The target was a recombinase from Bacteroidota.

Target sequence: MKKTTIITSVVNGRIKRNRHLVTKIFQAYEGKNLKLTFESEGKKRSNPQNAYYWGVIVPLIQEGIFNEWGEYMSKEQVHEMLKYNCNYKEIVNENTGEIIRSVRSTSDNSTITQEDYHEKCRRLAFNYFNVEIPLPNEELTLKFK

Starting minibinder sequence: MRKEKRKKFRELLKEYKKLLEESRKAEEALESGSKNGKDLGEKLEELEQKAQKLFQQMSELFEKLKKEKKK

Structure prediction before any mutation:
């Protein structure tokens, strides 16, 4: 085992998912010097909030910018614009190098913080670009009706 | 007058897009575990302040352009 990759999660500063596998890897390296590399798996992780943000909010604001300002901005540029104008800051975790996004103080409120960010994005879309962005449940409701 | 405001708006927008691209690259470098992670965090804060100012300037100028067009 020269190079082993395990996908896990961290909850309250502790490894949670696949902990048994992580333990087995540590046992395999008993008495040896170990190089640990940490990287986030979750950049591509889909969840309802992430799907709504990249699938609805960002594209509609991109269209609104084109219609109002006559300028194309990529989805990445729209994302950067929204972060800086909706009081959303990315904070670097200096202990892990991981980027932590927070409008509020704790990770336990990350879902609430993300909904607050999305609300500010919707307000920006309406106020600056005359775009009314549907709520996430409005899309689900329309599909079932 | 109105022509000069449109030219200024385009110049601000060009600068704004450049700032957003710099921000995106710094953010990607942070995510990939760049050896300069602390310096990149400080750069992102500086870019945020500049981007917020530019967005306000562009928005104010665009509102003036819209009011003149409604005549």
């Amino acid at each position: 085992m020269k190079k082993t990759t395990i996908i896990t999660s961290v909850v309250n500063g502790r490894i949670k998912r696949n902990r048994h596998l992580v333990t087995k890897i540590f046992q395999a390296y008993e008495g040896k010097n170990l190089k640990l590399t940490f990287e986030s798996e979750g950049k591509k992780r889909s969840n309802p909030q992430n799907a709504y943000y990249w699938g609805v909010i960002v594209p509609l604001i991109q269209e609104g910018i084109f219609n109002e300002w006559g300028e194309y901005m990529s989805k990445e540029q729209v994302h950067e614009m929204l972060k800086y104008n909706c009081n959303y800051k990315e904070i670097v975790n200096e202990n892990t190098g991981e980027i932590i996004r927070s409008v509020r103080s704790t990770s336990d409120n990350s879902t609430i913080t993300q909904e607050d960010y999305h609300e500010k994005c919707r307000r920006l879309a309406f106020n600056y670009f005359n775009v009314e962005i549907p709520l996430p449940n409005e899309e689900l409701t329309l599909k079932f009706k | 007058m109105r022509k000069e405001k449109r030219k200024k708006f385009r110049e601000l927008l060009k600068e704004y897009k450049k700032l957003l691209e710099e921000s995106r690259k710094a953010e990607e470098a942070l995510e990939s575990g760049s050896k300069n992670g602390k310096d990149l965090g400080e750069k992102l804060e500086e870019l945020e302040q500049k981007a917020q100012k530019l967005f306000q300037q562009m928005s104010e100028l665009f509102e003036k352009l819209k009011k003149e067009k409604k005549k």

All structures and changes in binding described here were computed, and none was measured in the laboratory.

## Variant 1: L13M/E48K

L13M/E48K raised computed binding and became the parent. On the binder's first helix, M13 kept the leucine's contacts with target W69 and E71, while on the second, K48 lay against target Y84 as the glutamate had. Binder L20 also reached Y84, although binder Y16 lost its hydrogen bond to target N85. A more flexible side chain at 13 or the removal of an acid at 48 may have helped, but the two were not separated.

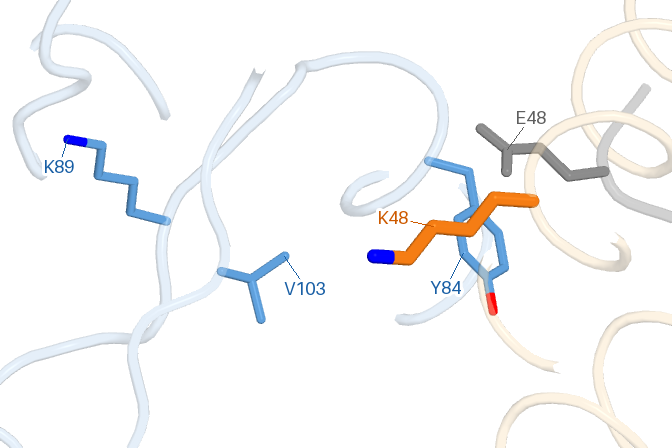
E48K is shown near target Y84, K89 and V103, with the old side chain gray, the new one orange and target residues blue. Each close-up shows one of several predicted models, with close polar atoms joined by dashes; a bond that most other predictions lack is treated as absent in the text.

## Variant 2: R24F/Q56D

R24F/Q56D was a poorer predicted binder than the parent. F24 retained the contact with target E80 and added E76, placing a nonpolar ring among acids that probably suited arginine better. D56 lost the glutamine's faint contact with target Y128. The binder shifted, its R6 gaining a salt bridge to target E68 while its Q52 lost a hydrogen bond to the backbone of target Y84.

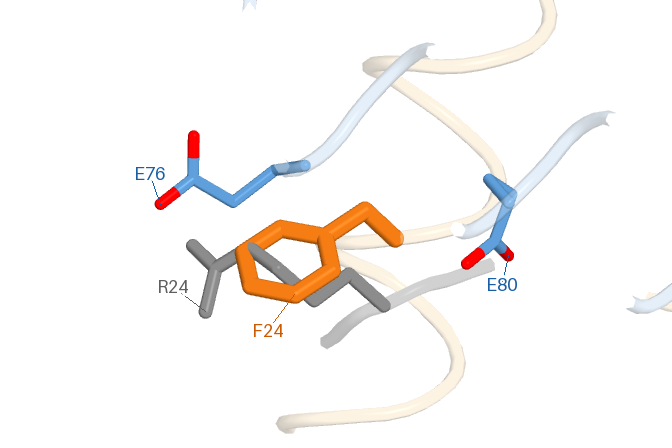
R24F is shown with target E76 and E80.

## Variant 3: F9E/Y16L/E27F

With F9E/Y16L/E27F, computed binding fell sharply, and the binder could not be placed reliably. In the parent, F9 had rested on target W69, Y16 had covered target M81, and E27 had formed a salt bridge with target K83. Losing the rings, the charge pair or both could explain the fall.

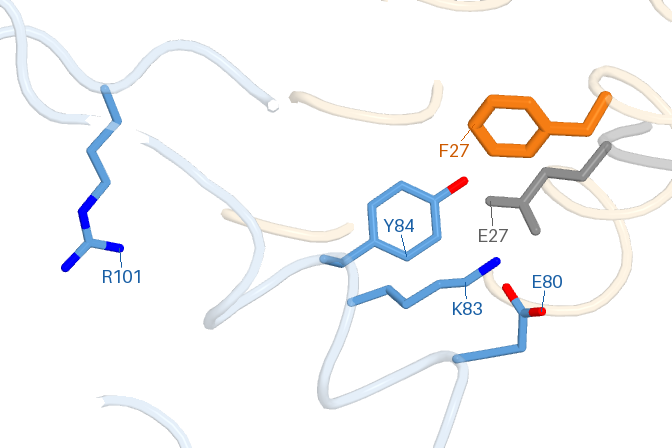
E27F is shown with target E80, K83, Y84 and R101.

## Variant 4: Y16H/K17M/E27L

Y16H/K17M/E27L was a far poorer predicted binder, with no dependable placement. Histidine offered target M81 a smaller, more polar ring. Methionine could reproduce neither the salt bridge from binder K17 to target E71 nor its hydrogen bond to the backbone of target Y72, and L27 could not pair with target K83.

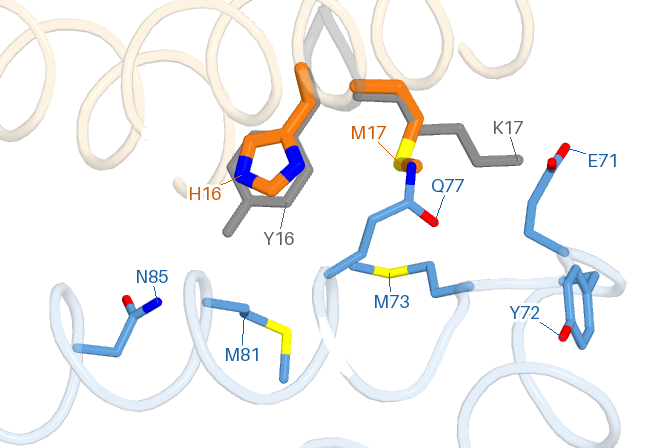
K17M and Y16H are laid onto the parent's pose, near target E71, Y72, M73, Q77, M81 and N85.

## Variant 5: K17R/R24Q/S59D

Computed binding also dropped steeply for K17R/R24Q/S59D, leaving the pose uncertain. R17 preserved the charge that had faced target E71, though with a bulkier tip. Q24 removed a positive charge beside target E80, and D59 put an acid against the ring of target Y128, where shedding its water would probably be costly.

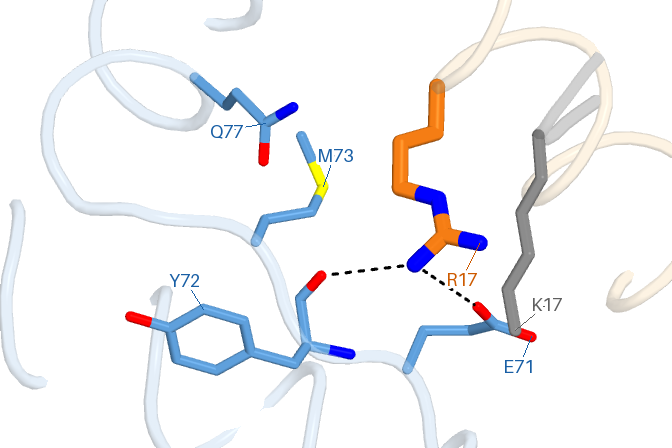
K17R is shown with target E71, Y72, M73 and Q77.

## Variant 6: F9Y/Q56E/F62L

F9Y/Q56E/F62L lowered computed binding greatly. The binder adopted a different pose, in which Y9 touched target W69 and M81 and hydrogen-bonded to N85. L62 lay against target W69 and Y128, whereas the phenylalanine had met E68 and W69, and E56 found no stable partner. The new contacts apparently did not compensate for the lost arrangement.

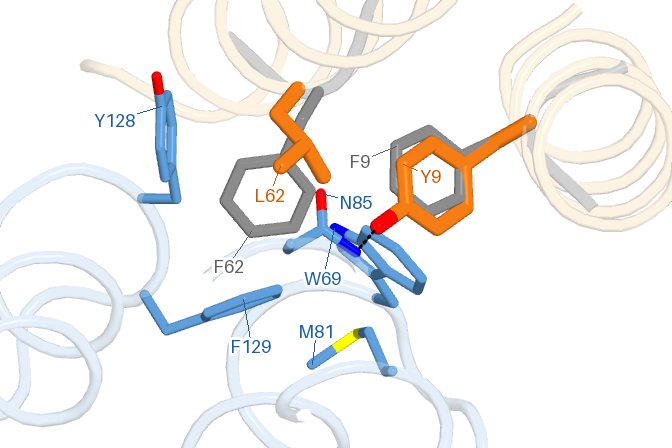
F62L and F9Y are shown near target W69, M81, N85, Y128 and F129, with the parent laid onto the new pose.

## Variant 7: F55V/F62H

F55V/F62H was a much poorer predicted binder and had no reliable pose. Binder F55 had occupied a largely hydrophobic patch formed by target W69, M81, N85, Y128 and F129, which valine was probably too short to fill. H62 also brought a more polar ring to the position beside target W69.

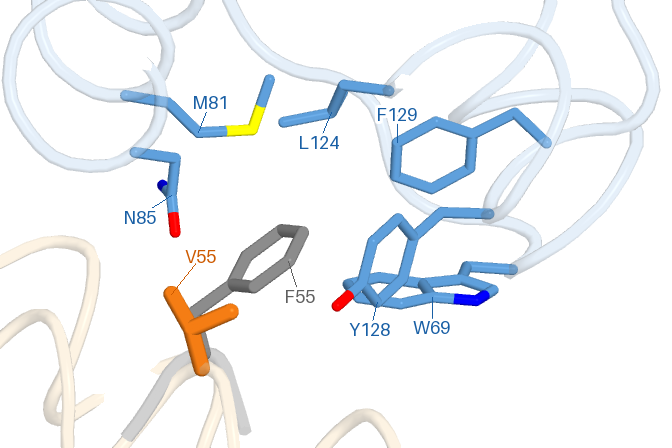
F55V is laid onto the parent's pose, among target W69, M81, N85, L124, Y128 and F129.

## Variant 8: R24Q/K48E/A51F

Computed binding went down markedly with R24Q/K48E/A51F, and the binder's position became uncertain. The edits removed the positive charge near target E80, restored the acid beside target Y84 and enlarged a residue that had made no lasting contact. The glutamate seemed unlikely to be the sole cause, since the starting design had carried it.

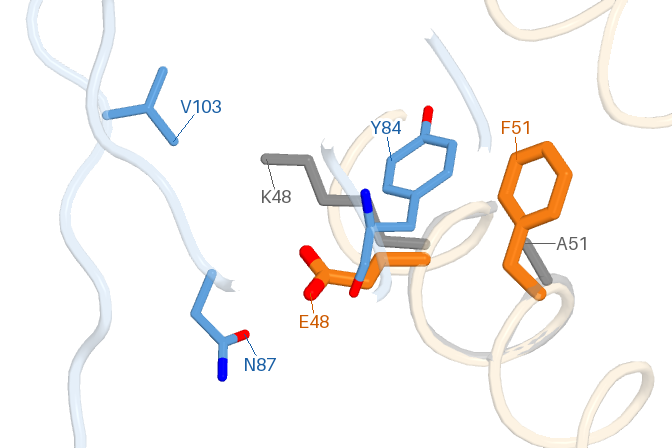
K48E and A51F are laid onto the parent's pose, near target Y84, N87 and V103.

## Variant 9: K14A/K48V/S59A

K14A/K48V/S59A was a better predicted binder and replaced the parent. V48 kept the contact with target Y84 and added V103, while A59 stayed against target Y128. Both plausibly offered these nonpolar surfaces a better match. Binder position 14 had no lasting contact before or after, and binder E45 gained a salt bridge to target K24.

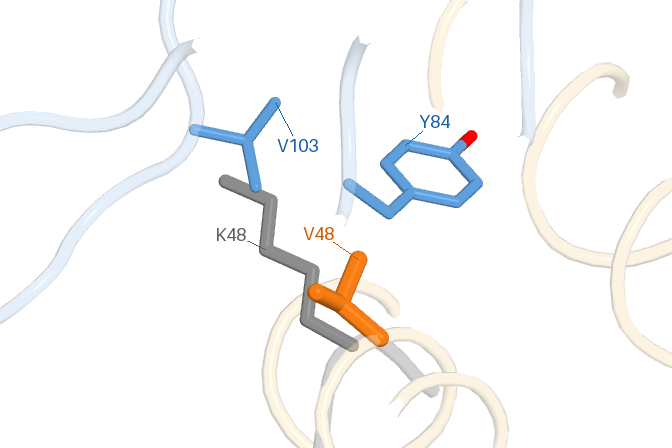
K48V is shown near target Y84 and V103, with the parent laid onto the new pose.

## Variant 10: M13R/E27Q/F55L

For M13R/E27Q/F55L, computed binding declined steeply and no trustworthy pose emerged. Arginine introduced a charge where binder M13 had touched target W69, E71 and M73. Q27 gave up the salt bridge to target K83, and L55 removed the ring from the hydrophobic patch around target M81 and F129.

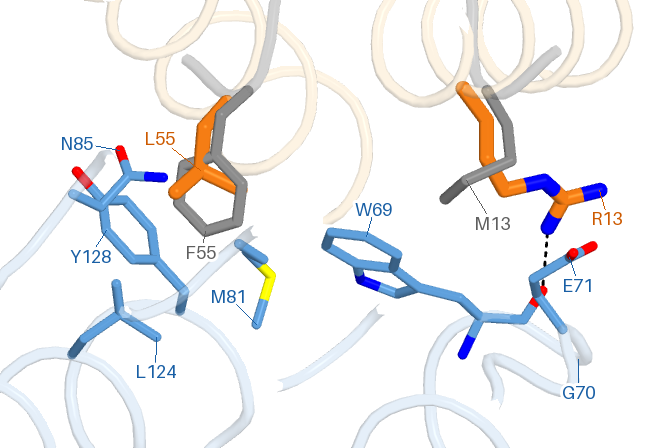
F55L and M13R are shown with target W69, G70, E71, M81, N85, L124 and Y128.

## Variant 11: F9M/M13N/A59I

F9M/M13N/A59I reduced computed binding. M9 only grazed target W69 and E71, against which the phenylalanine had rested. N13 hydrogen-bonded to target E71 but lost W69 and M73. The larger I59 reached target W69 as well as Y128, while binder Q56 lost its hydrogen bond to Y128. Thinner coverage of W69 by the first helix was a plausible cause.

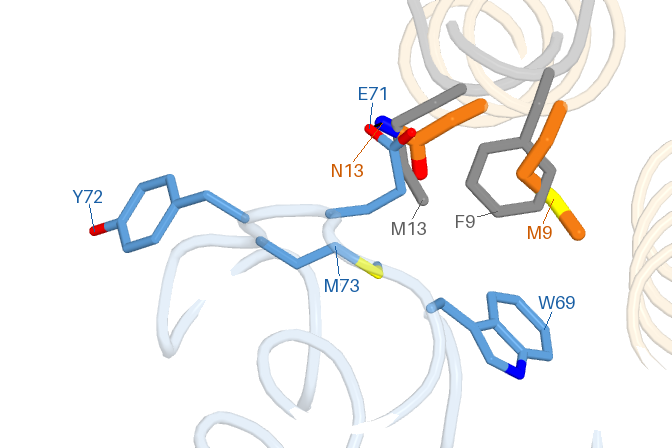
M13N and F9M are shown with target W69, E71, Y72 and M73.

## Variant 12: R6L/E31Q/A59E

R6L/E31Q/A59E was a far poorer predicted binder. Binder positions 6 and 31 had made little or no contact, so suspicion fell on E59, which still touched target Y128 but placed an acid against its ring. Elsewhere, binder V48 lost target V103, and binder E45 lost its salt bridge.

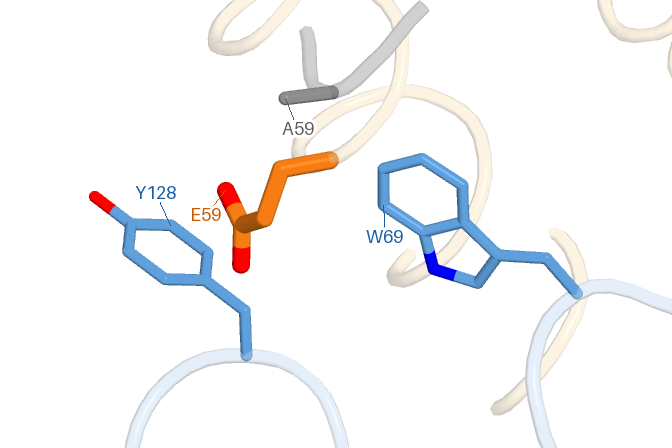
A59E is shown with target W69 and Y128.

## Variant 13: S23G/V48T/K50Q

Computed binding went up with S23G/V48T/K50Q, which became the parent. Serine had lain against target Y84, and its removal may have let that ring approach the helix, since the backbones of binder G23 and L19 now hydrogen-bonded to it. T48 kept target Y84 but lost V103, and position 50 remained out of contact. Binder Y16 regained its bond to target N85, and binder E27 added a salt bridge to target R104.

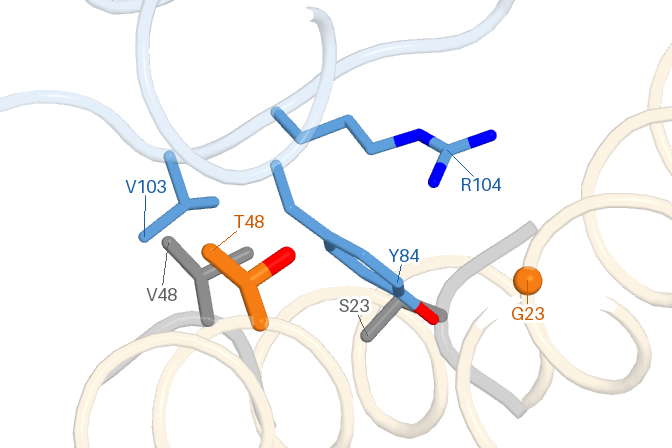
V48T and S23G are shown with target Y84, V103 and R104.

## Variant 14: L20M/E45A/M58L

L20M/E45A/M58L left computed binding essentially unchanged, and the parent was retained. M20 kept target E80, M81 and Y84 but lost Q77, and L58 still met target W69, consistent with both swaps preserving hydrophobic character. A45 lost target V103 and only brushed I100, R101 and S102.

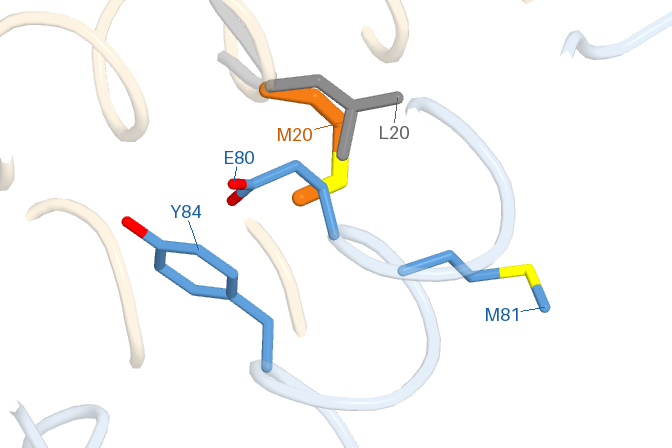
L20M is shown near target E80, M81 and Y84, with the parent laid onto the new pose.

## Variant 15: K17M/G23A/F62Q

K17M/G23A/F62Q cut computed binding severely, leaving no credible pose. M17 could not hydrogen-bond to the backbone of target Y72, A23 added a methyl group beside target Y84, and Q62 replaced the ring against target W69 with a polar amide. Their separate costs remained unknown.

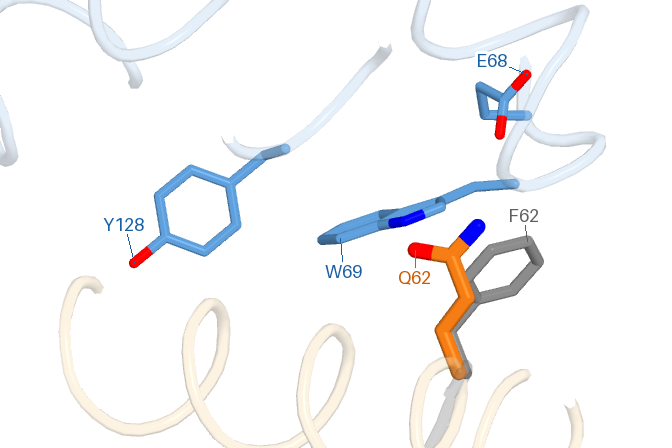
F62Q is laid onto the parent's pose, near target E68, W69 and Y128.

## Variant 16: L19W/R24N/E31D

L19W/R24N/E31D was a much poorer predicted binder that could not be positioned with confidence. Binder L19 had bonded to target Y84 through its backbone, and tryptophan may have crowded that site. N24 lacked arginine's reach and charge near target E80, while D31 retained the negative charge that had lain close to target D108.

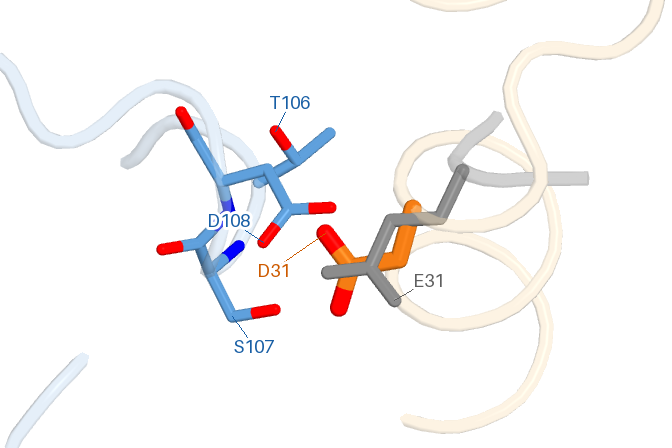
E31D is laid onto the parent's pose, near target T106, S107 and D108.

## Variant 17: E45A/A51L

With E45A/A51L, computed binding stayed about level, so the parent stood. A45 again lost target V103, and L51 touched target Y84 as alanine had. New contacts from binder T48 to target R101 and S102 may have offset the hydrogen bonds lost by binder Y16 and L19.

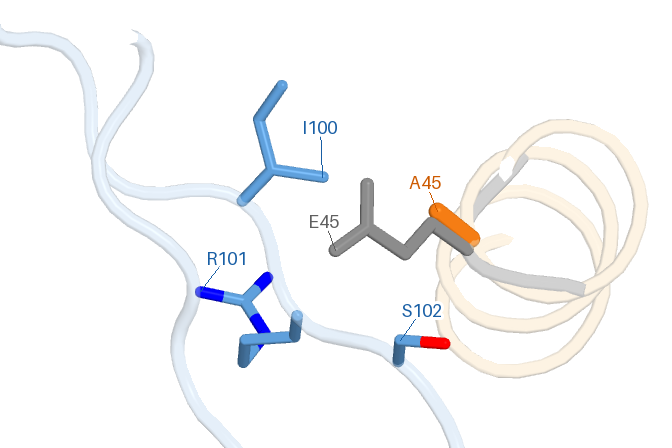
E45A is shown near target I100, R101 and S102, with the parent laid onto the new pose.

## The final design

Variant 13 was the best overall, a far better predicted binder than the starting design, with a confidently modelled interface. It carried L13M/K14A/S23G/E48T/K50Q/S59A.

Final sequence: MRKEKRKKFRELMAEYKKLLEEGRKAEEALESGSKNGKDLGEKLEELTQQAQKLFQQMAELFEKLKKEKKK

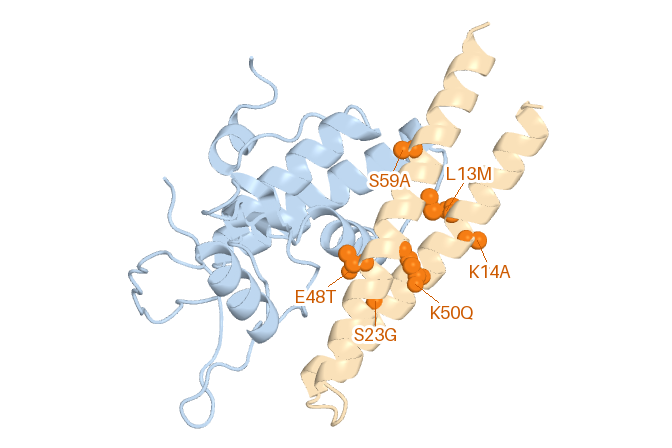
The final complex is shown with the target pale blue, the binder pale orange and side chains differing from the start as orange spheres.

Because edits always came in groups, individual preferences remained inferences. The predictions favored hydrophobic coverage of target W69, M81 and Y128, with aromatic residues at binder positions 9, 16, 55 and 62, methionine at 13, and leucine or methionine at 20 and 58. Around target Y84 they favored glycine at binder 23 and a compact, uncharged residue at 48, while 51 tolerated leucine.

Among the binder's polar residues, the predictions favored keeping K17 for the backbone of target Y72, R24 beside target E80, and E27 for target K83 and R104. Near target Y128, they favored glutamine at binder 56 and alanine at 59. They argued against acids at either of those positions, polar replacements at 13, and smaller or more polar substitutes for the binder's aromatic rings.